Recognition of an IS200/IS605 transposase by a minibinder

Target, an IS200/IS605 family transposase from Prevotellaceae: MSYTQLMYHIVIGTRSHRPVIDQNYERELYSYILSFTKNKNGHLYRVGGMPNHVHLLVGLPSTLTVADFVRMLKISTNNFMKEHQPEFPMFEGWRSEYFAATCSLREKDKIIEYIKNQKTHHAKVCFKDELKQLLEEYGISYNEDYL

Starting binder, 94 residues: SPASRQLASLLSQFMRVGGLSPIIRKLLRELAKAKTKKERKRAIKRARRRAEAAGEDEDDEDELVIDLLEDAVDEVSESDDDELAELLSSVPSQ

Predicted starting complex, target first:
């Protein structure tokens, strides 16, 4: 095996950014994401978010692409929330677009802290503006009208 | 109560997760046996102290699990202690 450390900050959002992940039940979703990640031989450093989006800081094996991980994550969590309809009654799926950026070990603690403080952060910043800031920070081209 | 059912569900879910550290597995067993909110908070505090002594990667996963469990414990009212104890009596032990 080669020596790899492939760590990613991933953000997925709910369809139309609707706030449908109830904060009283998000812990069950996050626990499920931990189990999912371990089953894919990944390492989940942190998960957190708001009713309309989820952040992960995750290490993945070199044999698993970010695209495949995110696709499977969306399918699996979509099924989980549909099976838990009383807790997530308005969940209608995830957006197709996602944010992903590589992260160094030096950035790990900063990003973990950012994810831990999502509720405080979004007292001042909506998800669209957060996503714009992330895209600009990582130099990713985007069309503002499609955020 | 919804908070009591949520904590019981979360404990059941974590008990089925493979590869959790011995620190977390001990926390799960202590929470399943605890009868009061005070006992649950003490279990959380002990687990956090043990996790801080662990290695960096192990510490991060342990911290995530402890944070999720602490938030769930904090949501359960002391008036629900008997209900929660009954729910937890059906959770399998290792």
């Amino acid at each position: 095996m080669s020596y790899t450390q492939l760590m990613y900050h991933i953000v997925i959002g709910t369809r139309s950014h609707r706030p449908v992940i109830d904060q009283n039940y998000e812990r069950e979703l996050y626990s499920y994401i931990l189990s999912f990640t371990k089953n894919k031989n990944g390492h989940l450093y942190r998960v957190g978010g708001m009713p309309n989006h989820v952040h992960l800081l995750v290490g993945l094996p070199s044999t698993l692409t970010v695209a495949d991980f995110v696709r499977m994550l969306k399918i699996s969590t979509n099924n989980f929330m549909k099976e838990h309809q009383p807790e997530f009654p308005m969940f209608e799926g995830w957006r197709s677009e996602y944010f992903a950026a590589t992260c160094s070990l030096r950035e790990k603690d900063k990003i973990i802290e950012y994810i831990k403080n999502q509720k405080t952060h979004h007292a001042k910043v909506c998800f669209k503006d957060e996503l714009k800031q992330l895209l600009e920070e990582y130099g990713i081209s985007y069309n503002e009208d499609y955020l | 109560s919804p908070a009591s059912r949520q904590l019981a569900s979360l404990l059941s879910q974590f008990m089925r997760v493979g590869g959790l550290s011995p620190i977390i597995r001990k926390l799960l067993r202590e929470l399943a046996k605890a009868k009061t909110k005070k006992e649950r908070k003490r279990a959380i505090k002990r687990a956090r102290r043990r996790a801080e002594a662990a290695g960096e990667d192990e510490d991060d996963e342990d911290e995530l699990v402890i944070d999720l469990l602490e938030d769930a414990v904090d949501e359960v009212s002391e008036s629900d202690d008997d209900e929660l104890a009954e729910l937890l009596s059906s959770v399998p032990s290792q």

The site comprised a target helix bearing Arg27, Glu28, Tyr30, Ser31, Leu34, Ser35 and Lys38, a strand from His43 to Val47, and surrounding loops and helices. The binder approached it mainly with helices 1 and 4 and the loop after helix 1. Every structure and outcome described here was computed, and none was measured. Each mutant was made from the best design so far and compared with it.

1. S9Q with E61K gave a large predicted loss. In helix 4, binder Glu61 had rested against target Leu34 and formed a salt bridge with Lys38. Lysine put like charges together, and the backbone hydrogen bond from binder Gly19 to target Lys38 also disappeared. Binder position 9, in helix 1, only grazed the target before and after, so the charge reversal was the likelier cause, although it was not tested alone.

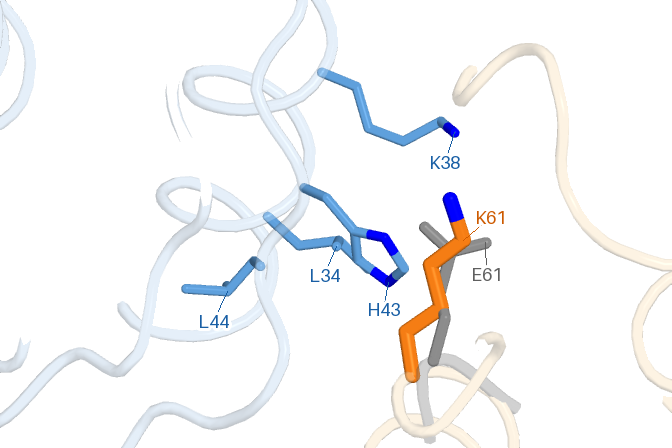
E61K beside target Leu34 and Lys38, with the old side chain gray, the new one orange and target residues blue. Each close-up shows one of several predicted models, with close polar atoms joined by dashes; a bond that most other predictions lack is treated as absent in the text.

2. The F14Y, L20S mutant ranked far lower. Binder Phe14 in helix 1 had lain against target Ser31, and tyrosine exchanged that packing for a hydrogen bond. In the binder loop, serine gave up the light contact of Leu20 with target Leu34 and Lys38. Both mutations added polarity, which may have been costly, but their effects could not be separated.

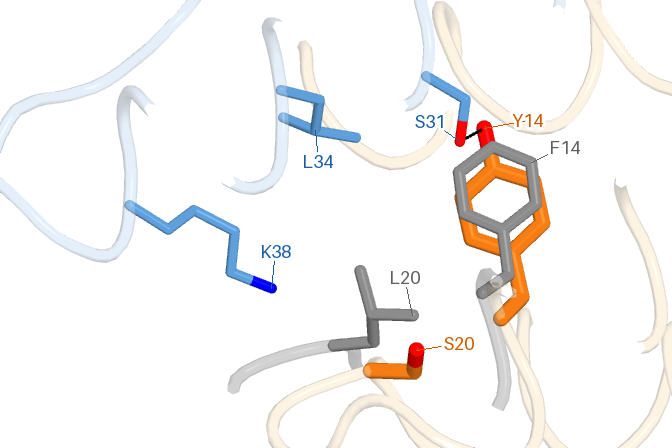
F14Y and L20S with target Ser31, Leu34 and Lys38.

3. D71W was predicted to impair binding severely. Tryptophan in helix 4 lay against target Arg27, as aspartate had, while binder Gln6 lost its hydrogen bond to that arginine. Replacing a small acid with a bulky, neutral ring probably suited this positively charged spot poorly.

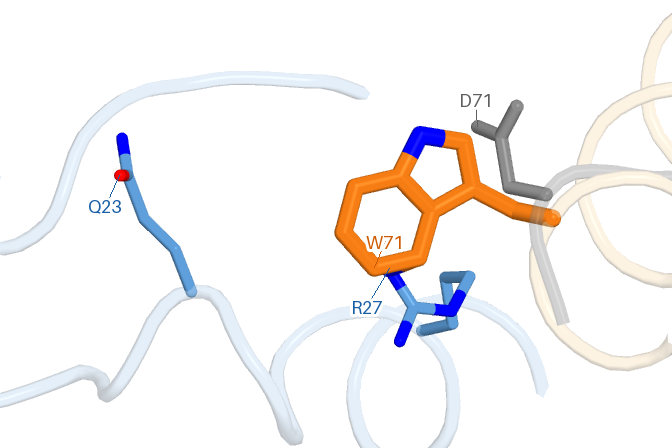
D71W with target Gln23 and Arg27.

4. Q6P brought a predicted gain and was carried forward. Binder Gln6 had hydrogen-bonded to target Arg27 and the Asn24 backbone, whereas proline settled against target Asn24 and Tyr25. Binder Glu75 also gained a salt bridge to target Arg27. Proline is often tolerated near the start of a helix, and its rigid ring may have fitted the target loop better than a flexible amide.

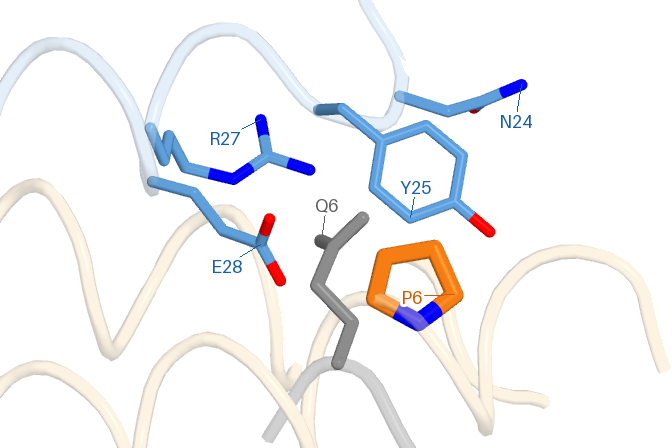
Q6P with target Asn24, Tyr25, Arg27 and Glu28.

5. With L10Q and V17Y, predicted affinity was much lower. Binder Gln10 in helix 1 kept the leucine's contact with target Arg27 and added a hydrogen bond to Ser31. In the loop, binder Val17 had nestled among target Leu34, Ser35 and Lys38, but tyrosine retained only Ser35. A poorly fitting ring, a partly buried amide or both could have been responsible.

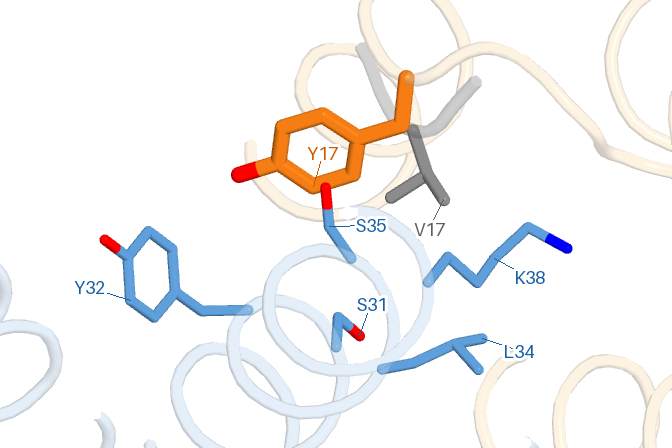
V17Y with target Leu34, Ser35 and Lys38.

6. L64E produced a large predicted loss. Binder Leu64 in helix 4 had covered Leu44, Arg46 and Val47 of the target strand, and with glutamate the binder could not be placed reliably. The leucine probably served as a hydrophobic anchor, in a place where stripping water from a carboxylate would be expensive.

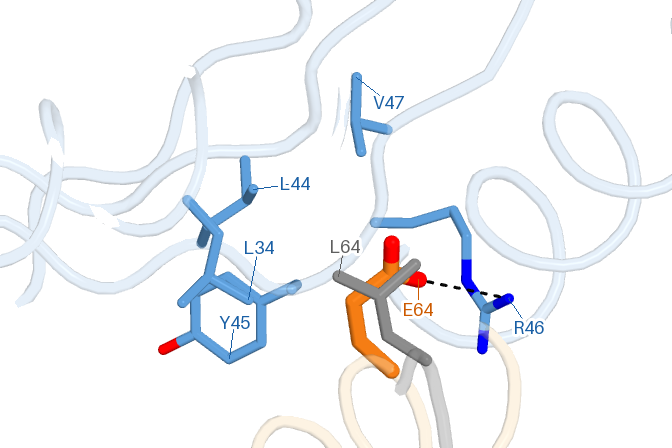
L64E with target Leu44, Arg46 and Val47.

7. The S9R, A72S mutant was predicted to bind more tightly, and both mutations were kept. Binder Ser9 had engaged only target Glu28. Arginine formed salt bridges with target Glu28 and Glu87, hydrogen-bonded to His84 and lay against Tyr25, while binder Arg5 also paired with target Glu87. Position 72 in helix 4 touched target Arg27 as either residue. The contacts pointed to charge complementarity at position 9, though a contribution from A72S could not be excluded.

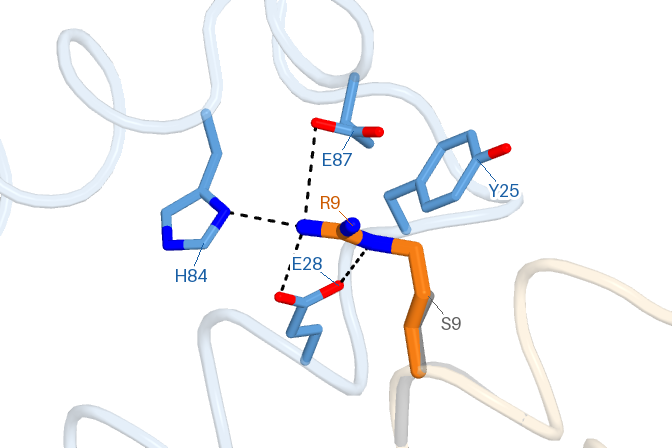
S9R with target Tyr25, Glu28, His84 and Glu87.

8. V17N with L64A ranked far lower. Asparagine replaced the valine's packing with a hydrogen bond to target Ser35, and alanine scarcely reached the strand that leucine had covered. The binder shifted and made new hydrogen bonds elsewhere, which apparently could not compensate for the nonpolar contact lost at the two positions.

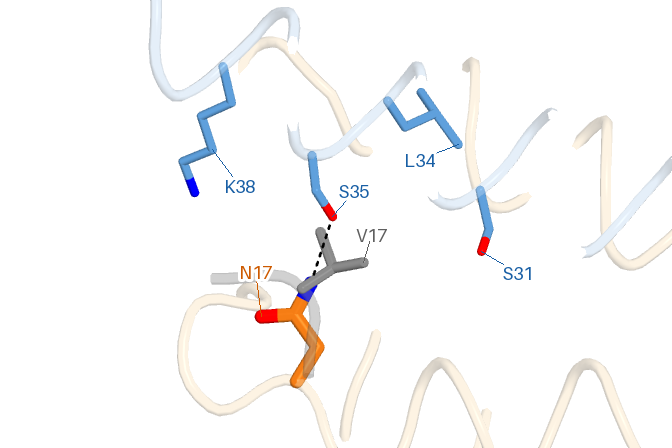
V17N with target Leu34, Ser35 and Lys38.

9. G19Q lowered predicted affinity. This loop position kept its backbone hydrogen bond to target Lys38, yet binder Arg5 lost target Glu87, and binder Arg9 lost target Tyr25 and His84. The local contacts did not explain the result; glycine may have allowed a loop conformation less accessible to glutamine.

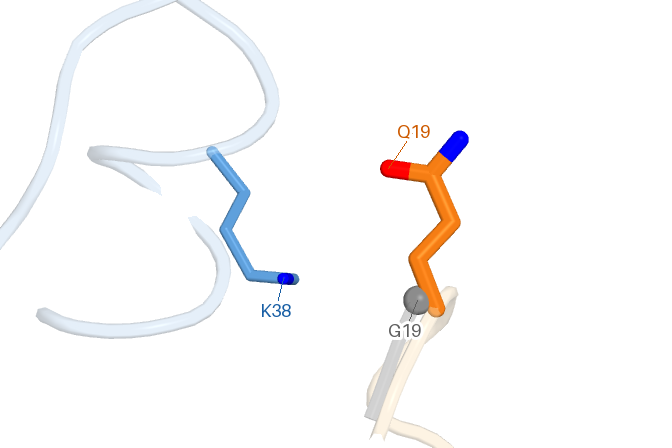
G19Q with target Lys38.

10. The R9Y mutant was predicted to bind more weakly. Tyrosine lay against target Glu28, Phe80 and His84 but could not reproduce the arginine's salt bridges to Glu28 and Glu87. This single mutation suggested that the acidic patch rewarded positive charge more than aromatic bulk.

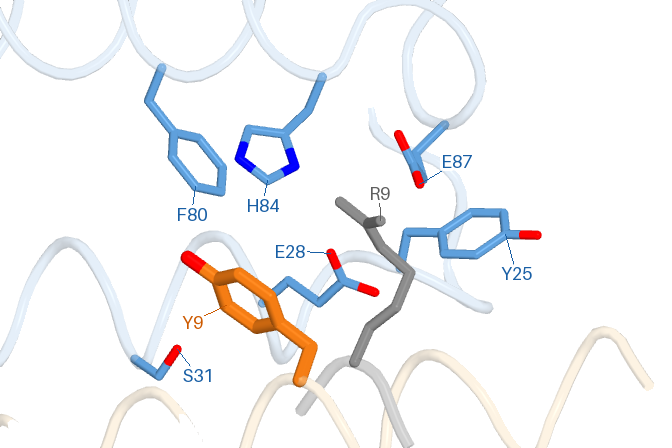
R9Y with target Glu28, Phe80, His84 and Glu87.

11. F14Q and S72Y together were predicted to impair binding greatly. Binder Phe14 and Ser72 had contacted target Ser31 and Arg27, respectively, but the mutant yielded no dependable arrangement of the complex. Loss of the phenyl ring and crowding at position 72 were both plausible causes, with no new contacts available to distinguish them.

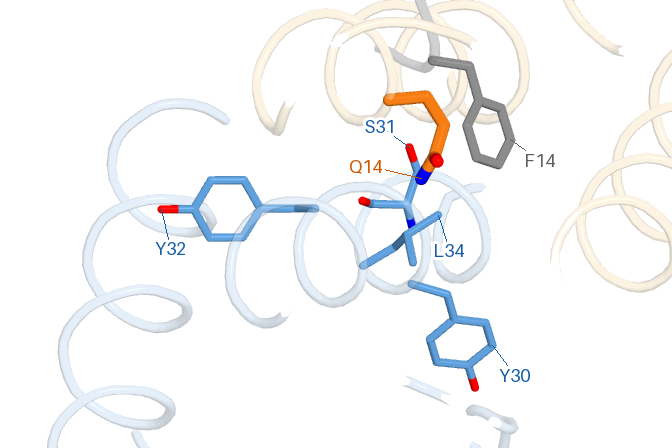
F14Q, laid onto the earlier design's pose, with target Tyr30, Ser31, Tyr32 and Leu34.

12. Q13S with G18E ranked higher, and this mutant became the best design so far. In helix 1, binder Gln13 had leaned on target Glu28 and Ser31, whereas the shorter serine hydrogen-bonded to Ser31. Binder loop residue 18 merely brushed target Lys38 as either glycine or glutamate. The compact hydrogen bond may have helped, as may an acid near the lysine, but neither mutation was tested alone.

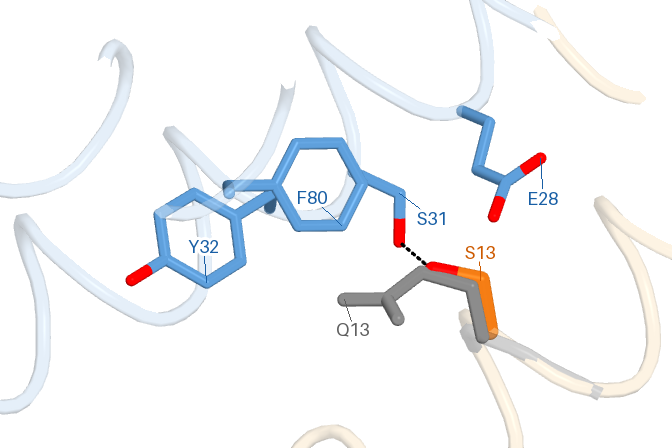
Q13S with target Glu28 and Ser31.

13. A large predicted loss followed R9E with F14W. Binder Glu9 faced the like charges of target Glu28 and Glu87, where arginine had made salt bridges. Binder Trp14 extended its contact from target Ser31 to Leu34, but binder Arg5 and Ser13 lost their polar links to the target. Repulsion was a likely contributor, consistent with R9Y, while the tryptophan's share remained unknown.

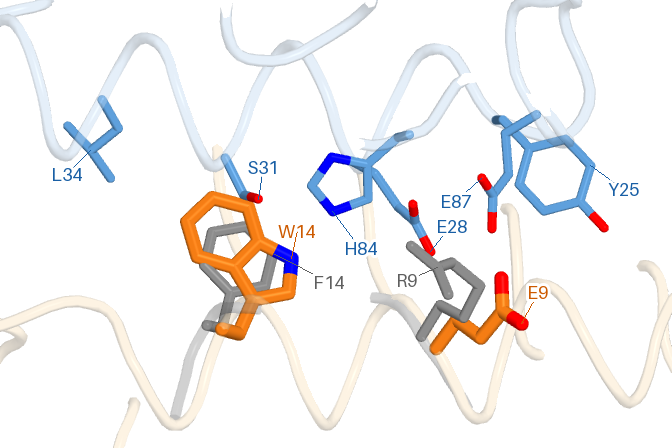
R9E and F14W with target Glu28, Ser31, Leu34 and Glu87.

14. D71E with E75Q left predicted affinity about the same. Both helix 4 positions faced target Arg27: binder Glu71 made only glancing contact where aspartate had packed, and binder Gln75 offered a hydrogen bond in place of a salt bridge. That particular ion pair therefore seemed dispensable.

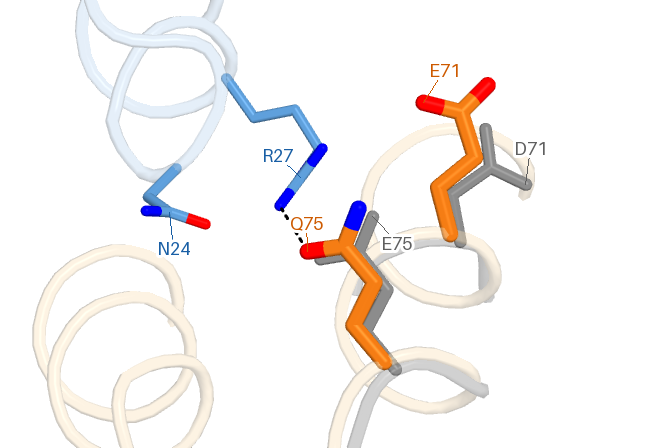
D71E and E75Q with target Asn24 and Arg27.

15. The E58N, E75Q mutant ranked about level with the best design so far. Binder loop residue 58 had no lasting target contact in either form. Binder Gln75 again hydrogen-bonded to target Arg27, and binder Asp71 now formed a salt bridge with that arginine, perhaps offsetting the one removed.

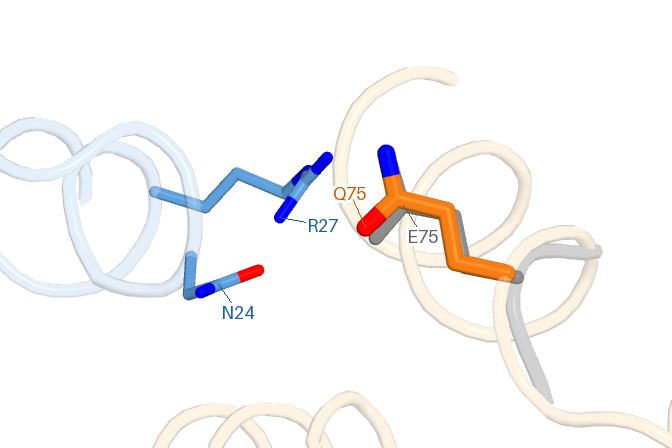
E75Q with target Asn24 and Arg27.

16. D71E alone gave neither a clear predicted gain nor a loss. Glutamate preserved the aspartate's packing against target Arg27 and added a salt bridge, whose benefit may have been cancelled by the cost of ordering a longer side chain. Either acid thus served where tryptophan had not, and Asp71 was retained.

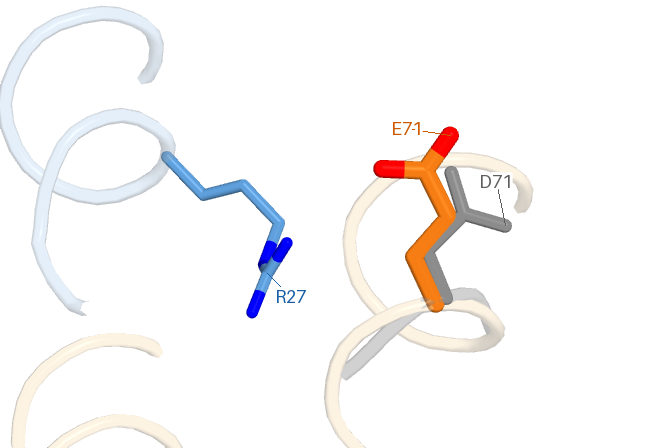
D71E with target Arg27.

The best design overall was mutant 12, which carried Q6P, S9R, Q13S, G18E and A72S. It ranked far higher than the starting binder, and its interface was predicted with confidence.

Final sequence: SPASRPLARLLSSFMRVEGLSPIIRKLLRELAKAKTKKERKRAIKRARRRAEAAGEDEDDEDELVIDLLEDSVDEVSESDDDELAELLSSVPSQ

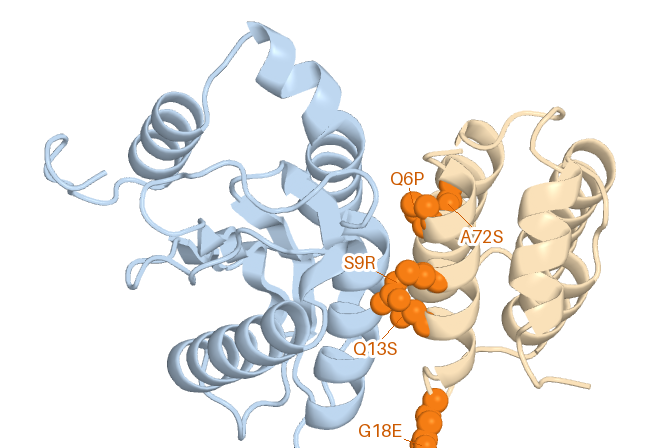
The final complex, with the target pale blue, the binder pale orange and side chains that differ from the start as orange spheres.

The predictions favored a binder with nonpolar contacts bordered by complementary charges. Binder Leu64 covered the target strand, Val17 fitted among target Leu34, Ser35 and Lys38, and binder Leu10, Phe14 and Leu68 lined the target helix. In helix 1, they favored proline at 6, arginine at 9 facing target Glu28 and Glu87, and serine at 13, the last tested only alongside G18E. Helix 4 supplied acids at 60, 61 and 67 for target Lys108, Lys38 and Arg46, respectively. Near target Arg27, either acid served at binder position 71 and glutamine was tolerated at 75.

Single mutations argued against an acid at binder position 64, a large ring at 71, tyrosine at 9 and glutamine in place of Gly19. With less certainty, paired mutations argued against matching the target's charge at 9 or 61, shrinking Leu64, and replacing Phe14 or Val17, even in exchange for a hydrogen bond.